Design review of a minibinder against a Myxococcia sterol-binding protein

The starting design was a 90-residue helical minibinder that laid its first two helices against a largely helical patch of a sterol-binding protein from Myxococcia, with a smaller contribution from its third. All structures and outcomes here were computed, and no affinity was measured.

Target sequence: MSEVKSTFEQIQERFDAGADLGDLAAVYVFKLGDDAGDWTLRIADGKGSVEEGAAEDGTCTINVSAENFVNMVSKKANPQMLFMTGKLKVTGNMGQALKLQKVLG

Starting binder sequence: SEVEREFEAVANRNFKLMDEYVAVHDALAGDPKVAEQMNKAMLDVRDTFLKVRKEKYEEGLSPLESEIEAFKAAIELLKKYLAKYRALLQ

Folding the sequences together gives this model.
């Protein structure tokens, strides 16, 4: 729970520090389960923001465990590997999902 | 170990092809029907990986060896789809 919130705060800090997001425009909804809840990463115009909850205008929904999510951000797990092994499931824009490694940094 | 090096090599090749696939998907995103076909094709690649991994494990290969074979199968299918969709860019 608090590890998930801390992880999203780290992502927001990276966005605020000027992470290179290129020309990506996406609204990622992360569904983590287990009391970790839903979270949204909104990316446009080279900027990104984190908000708690599932945005209704989500373009790419990612179902992944809270543990694997934390591991992705800490670089202990590769999102492409999680996708291939079925541990990360995508609804919506697959192209945006495949760019997740760049988003999470 | 030798098997770990082979795993890293084949996994990285698969991921590089996935990056190329993303670039083609972006270039064709203006056609929603093609974009949806490409989404389904990537799921087919994943499903093929999972199927081959299971089959090889049941044949007696180790978990790591099974994933190597699964990546080899996924790479061939991904190359096929990539060639198909690149042709639409001409």
């Amino acid at each position: 729970m608090s590890e998930v919130k801390s992880t999203f705060e780290q992502i927001q800090e990276r966005f605020d520090a000027g992470a290179d997001l290129g020309d990506l425009a996406a609204v990622y909804v992360f569904k983590l389960g287990d009391d970790a809840g839903d979270w949204t990463l909104r990316i446009a115009d080279g900027k990104g923001s984190v908000e708690e909850g599932a945005a209704e205008d989500g373009t790419c929904t990612i179902n992944v465990s809270a543990e694997n999510f934390v591991n992705m951000v800490s670089k202990k797990a590769n999102p492409q590997m999680l996708f291939m092994t079925g541990k990360l499931k995508v609804t919506g824009n697959m192209g945006q999902a495949l760019k997740l490694q760049k988003v999470l940094g | 170990s030798e098997v770990e090096r082979e795993f890293e090599a084949v996994a990285n090749r698969n991921f590089k092809l996935m990056d190329e696939y993303v670039a083609v998907h972006d270039a064709l995103a203006g056609d929603p029907k093609v974009a949806e076909q490409m989404n389904k094709a990537m799921l087919d690649v994943r499903d093929t990986f999972l199927k081959v991994r299971k089959e090889k494990y049941e044949e007696g290969l180790s978990p790591l060896e099974s994933e190597i074979e699964a990546f080899k199968a996924a790479i061939e299918l991904l190359k096929k789809y990539l060639a198909k969709y690149r042709a639409l860019l001409q």

Binder F7, F15, M18 and F71 gathered around target Q80, M81 and M84. Helix 2 ran along target F83, M84, T85 and M94, while binder V22 and M42 met target L98. Binder D19 hydrogen-bonded to target Q80, and binder D26 formed a salt bridge with target K99. Each mutant carried one binder substitution and was compared with the best design so far.

The first mutant was A74->R, at a helix 3 alanine that grazed target M84. It hurt predicted binding badly. No reliable bound arrangement emerged, perhaps because a long, charged side chain could not fit where a methyl group had been.

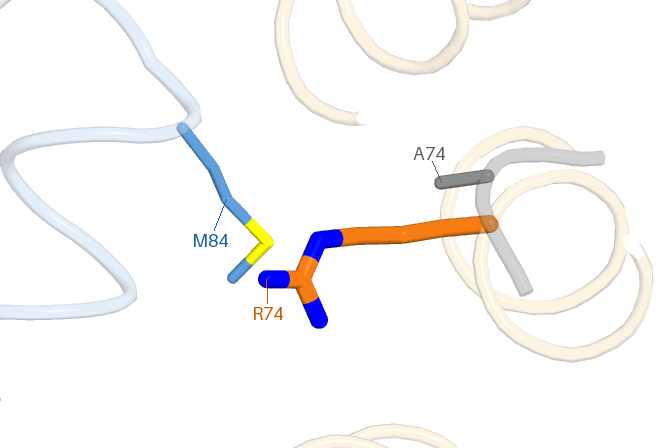
A74->R is shown near target M84, with the old side chain gray, the new one orange and target residues blue. The close-ups each come from a single predicted structure, whose polar contacts are dashed; only those that persist from model to model count as bonds in the text.

D19->N removed the charge from the helix 1 aspartate bonded to target Q80. With this substitution, predicted affinity held. Asparagine kept the hydrogen bond, suggesting that a polar group of this reach served with or without a charge.

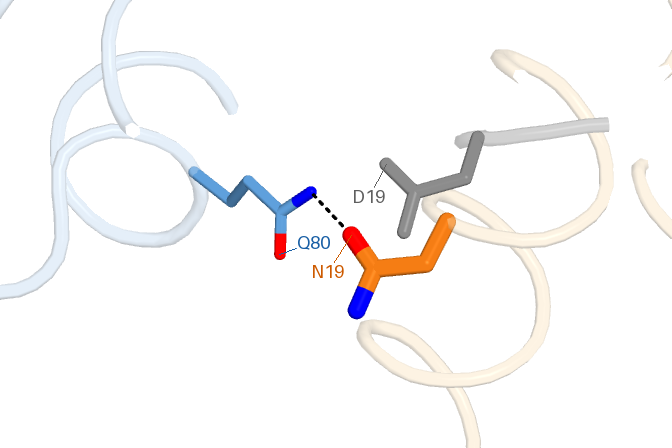
D19->N is shown with target Q80.

D26->E lengthened the helix 1 acid paired with target K99. The mutant's predicted affinity was similar to that of the starting design. Glutamate touched K99 without the salt bridge, and binder V22 lost contact with that lysine, so the ion pair appeared dispensable.

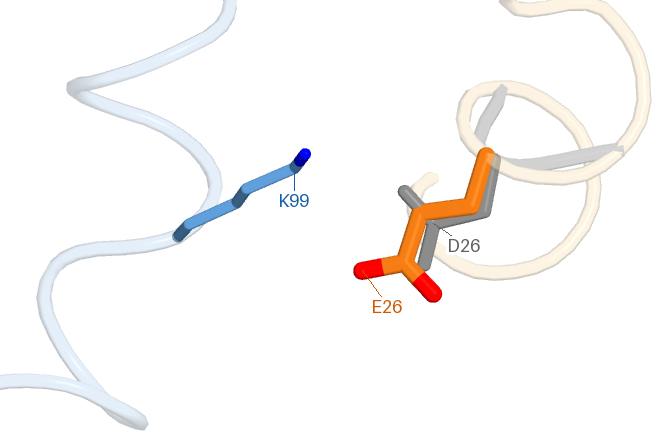
D26->E is shown with target K99, the old binder overlaid on the new pose.

F15->Y added a hydroxyl to the helix 1 ring resting against target Q80 and M81. When it went in, predicted affinity fell. Tyrosine touched target N78 and M81 but left Q80, and binder F7 came away from M81. The hydroxyl may have unsettled the packing around that methionine.

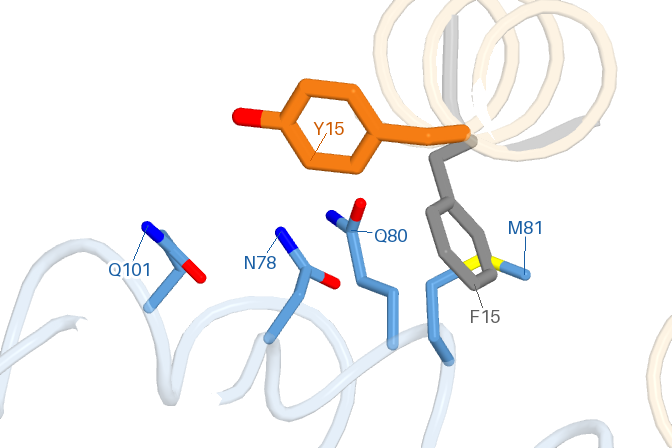
F15->Y is shown with target N78, Q80, M81 and Q101, the old binder overlaid on the new pose.

Next came L43->N, at a helix 2 leucine lying against target F83 and M94. It helped predicted binding and was carried forward. Asparagine only brushed those residues, while binder V45 gained contact with target M84. Giving up the leucine may have let helix 2 settle more favorably, though the contacts did not establish this.

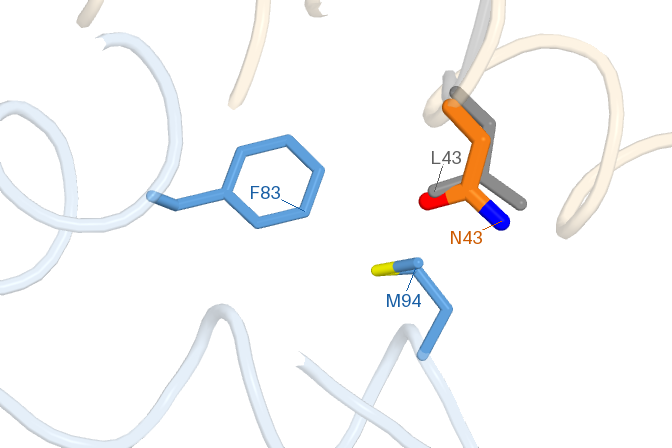
L43->N is shown with target F83 and M94.

D19->E lengthened the side chain that hydrogen-bonded to target Q80. As a result, predicted affinity decreased. Glutamate made no lasting target contact. Since asparagine had been tolerated, length probably mattered more than charge, with the extra methylene putting the acid out of position.

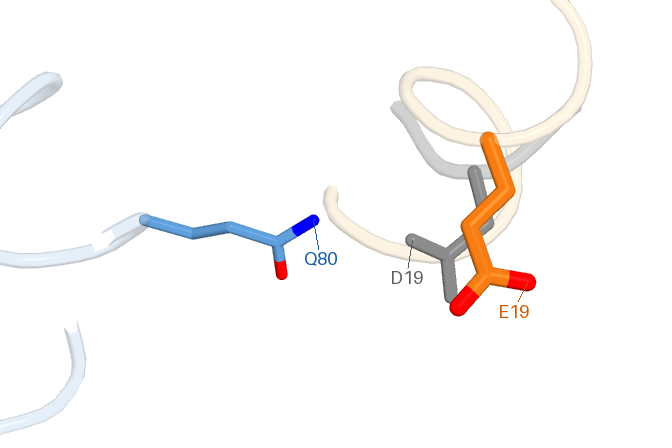
D19->E is shown with target Q80.

R46->F replaced the helix 2 arginine that lay across target F83 and M84. Predicted affinity was far lower than for the best design so far. The complex could not be modelled with confidence. Arginine can offer a flexible hydrocarbon stem to nonpolar neighbors while its tip stays solvated, which a rigid ring probably could not imitate.

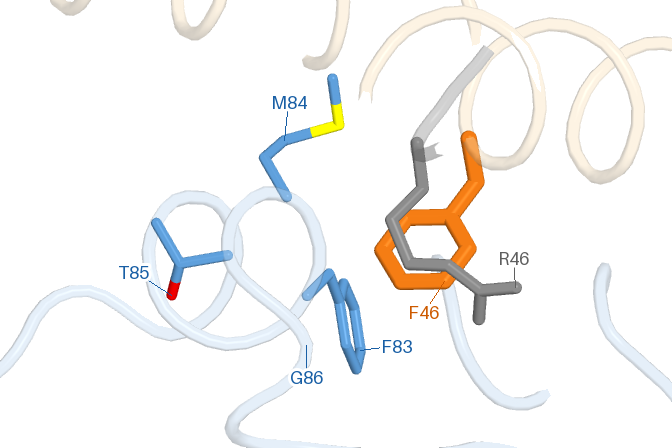
R46->F is shown with target F83, M84, T85 and G86.

F71->W enlarged the helix 3 ring touching target M81. With tryptophan in place, predicted affinity fell sharply. The indole reached both M81 and M84 on the target, and binder F15 picked up target N78. Despite these added contacts, the larger ring may have distorted the fit among the binder's helices.

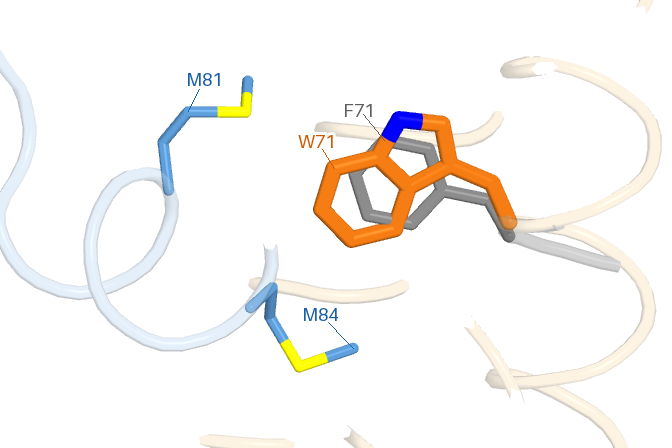
F71->W is shown with target M81 and M84.

The next mutant was H25->Q, at a helix 1 histidine set against target G95. It left predicted binding about the same. Glutamine made only glancing contact with target M94 and G95, suggesting that histidine had contributed little that glutamine could not replace.

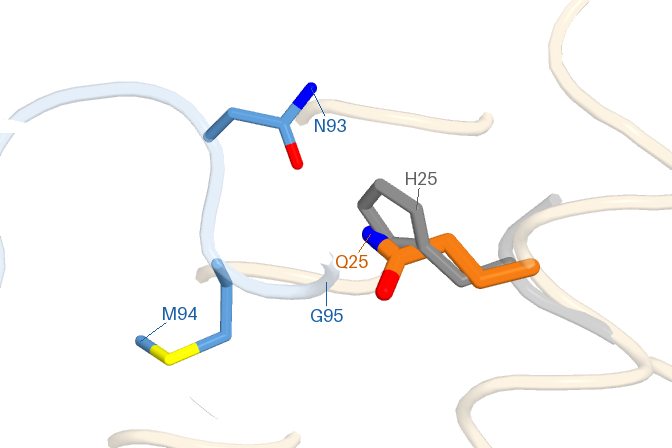
H25->Q is shown with target N93, M94 and G95.

F71->I put a smaller, branched side chain in place of the ring beside target M81. Predicted affinity decreased steeply as a result. Isoleucine still touched M81 and binder F15 gained target N78, but binder M18 lost target M84. Taken with the tryptophan result, this suggested a need for phenylalanine's particular size and shape.

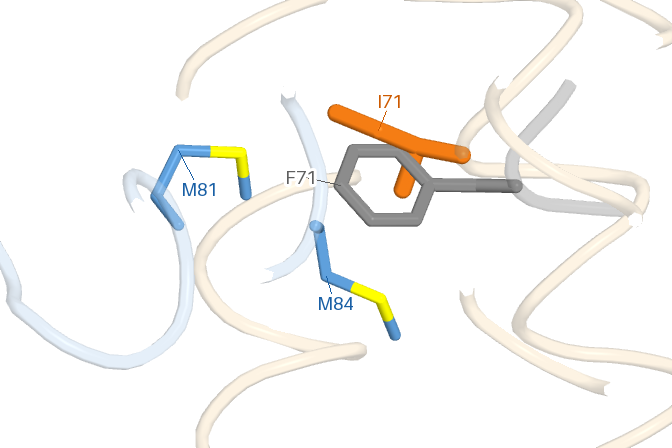
F71->I is shown with target M81 and M84.

K79->Q neutralized a helix 3 lysine that had no persistent contact with the target. Predicted affinity was similar to that of the best design so far. Glutamine also stayed clear of the target, which probably explained the tolerance.

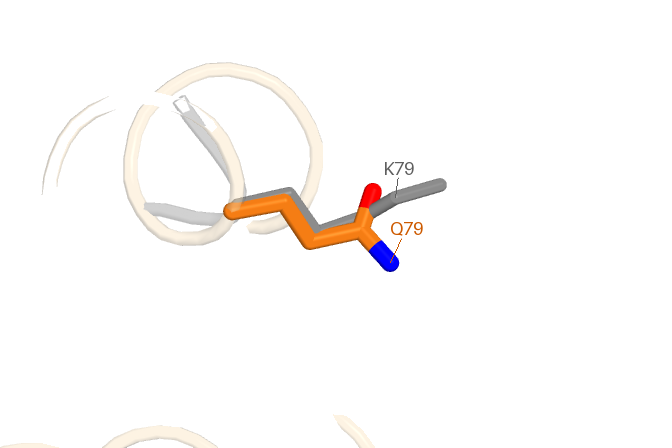
K79->Q is shown with no target residue near enough to draw.

V22->L enlarged the helix 1 valine nestled against target L98 and K99. When leucine went in, predicted affinity fell. It kept both contacts and added target G95, but binder M42 lost target L98. The longer side chain may have crowded a neighbor off their shared hydrophobic partner.

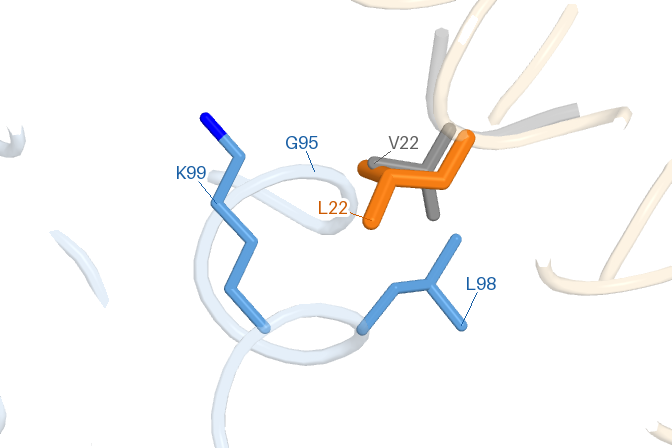
V22->L is shown with target G95, L98 and K99.

Then came R46->Y, again at the arginine spanning target F83 and M84. It severely hurt predicted binding. As with phenylalanine, no dependable pose was found. A polar hydroxyl did not rescue the ring, pointing to a need for arginine's flexibility, its charge or both.

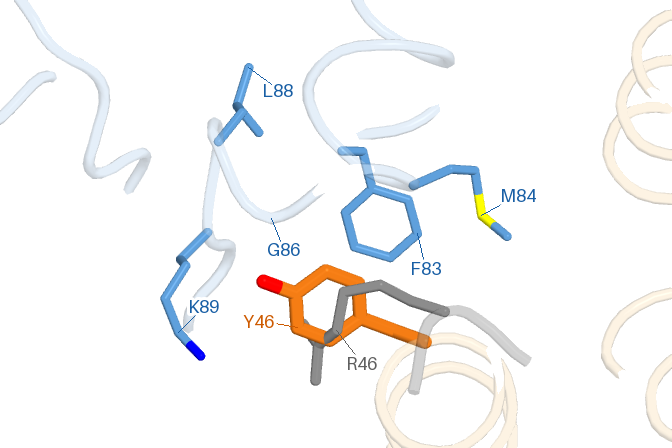
R46->Y is shown with target F83, M84, G86, L88 and K89.

V45->L extended the helix 2 valine that now touched target M84. In consequence, predicted affinity decreased. Leucine retained M84 and binder F15 gained target N78, but binder M42 lost both F83 and M94 on the target. The extra bulk may have propped helix 2 away from that surface.

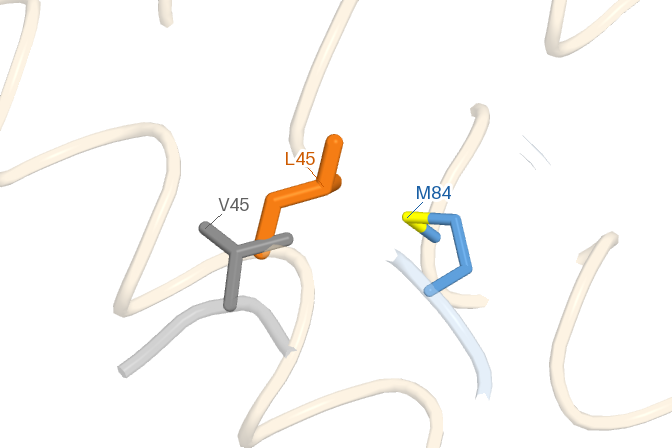
V45->L is shown with target M84.

F15->Y was tried again, now alongside L43->N, at the ring contacting target Q80 and M81. Predicted affinity was much lower than for the best design so far. This time tyrosine kept both contacts and added target N78, while binder M42 lost target L98. In both backgrounds a hydrophobic contact disappeared elsewhere, suggesting that making room for the hydroxyl shifted the binder.

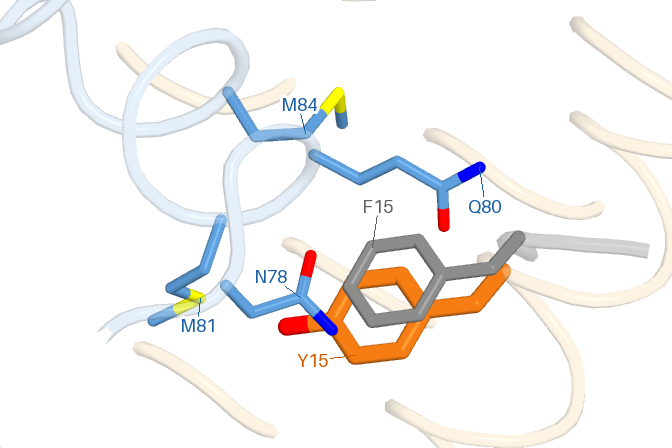
F15->Y is shown with target N78, Q80, M81 and M84.

R53->S shortened a helix 2 arginine that skimmed target T85. With serine there, predicted affinity held. The new residue had no regular target contact, so the original touch had probably been worth little.

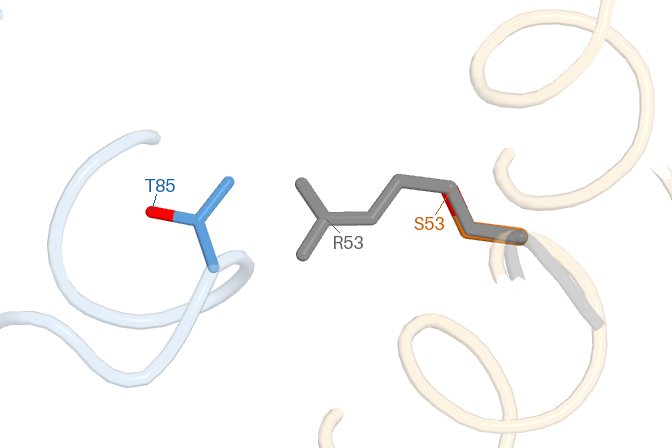
R53->S is shown with target T85.

H25->Y placed a larger aromatic ring at the histidine facing target G95. It helped predicted binding and was kept. Tyrosine lay along target N93, M94 and G95 and hydrogen-bonded to the M94 backbone, although binder N39 lost contact with M94. Glycine leaves the main chain exposed, and tyrosine probably had the breadth and reach to use that surface where histidine and glutamine did not.

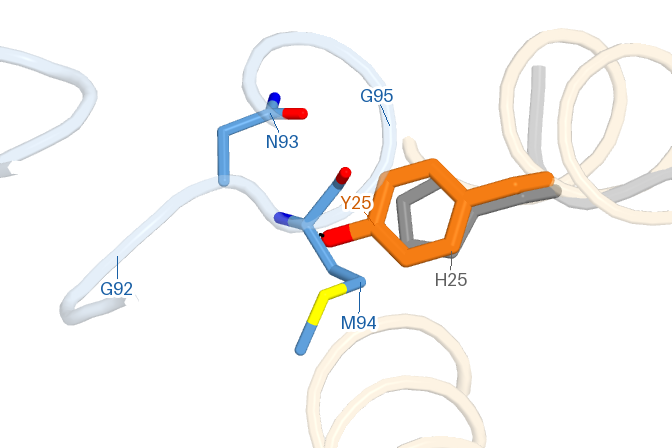
H25->Y is shown with target G92, N93, M94 and G95.

E67->D shortened a helix 3 glutamate that lightly touched target M81. Predicted affinity held after the change. Aspartate no longer reached the target consistently, and a faint contact between an acid and a methionine was probably cheap to lose.

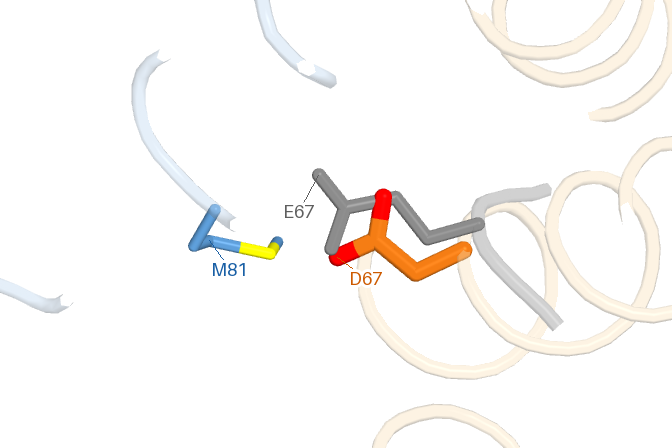
E67->D is shown with target M81.

The best design overall carried L43->N and H25->Y. Its predicted binding was far better than that of the starting design, and its interface was modelled with confidence. In that model, binder N39 hydrogen-bonded to the backbone of target G92.

Final binder sequence: SEVEREFEAVANRNFKLMDEYVAVYDALAGDPKVAEQMNKAMNDVRDTFLKVRKEKYEEGLSPLESEIEAFKAAIELLKKYLAKYRALLQ

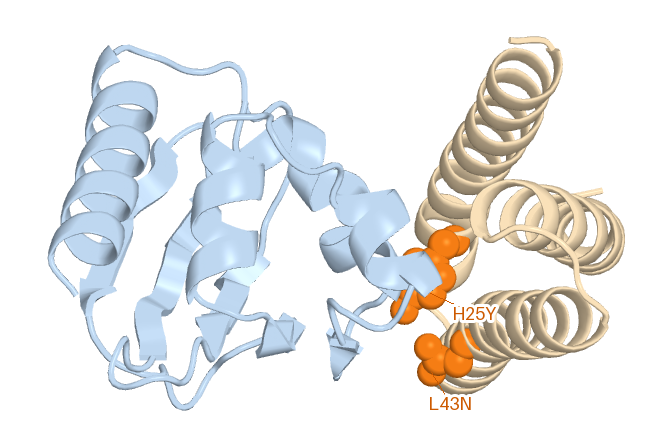
The final complex is shown with the target pale blue, the binder pale orange and the side chains that differ from the start as orange spheres.

The predictions favored a closely fitted, mostly nonpolar cover over target M81, F83, M84, M94 and L98. On the binder, that meant phenylalanines at 15 and 71, compact valines at 22 and 45, and arginine at 46. M18 and M42 also sat in this core, though neither was varied. Around it, the predictions favored tyrosine at 25 against the target's N93 to G95 stretch, asparagine over leucine at 43, and a short aspartate or asparagine at 19 for target Q80. Binder positions 26, 53, 67 and 79 tolerated the substitutions tried.

The changes to avoid, by these predictions, were aromatic rings at binder position 46, arginine at 74, tryptophan or isoleucine at 71, tyrosine at 15, glutamate at 19 and leucine at 22 or 45. Extra bulk was favored over the exposed backbone near target G95, whereas in the core it lowered predicted affinity even when it added contacts.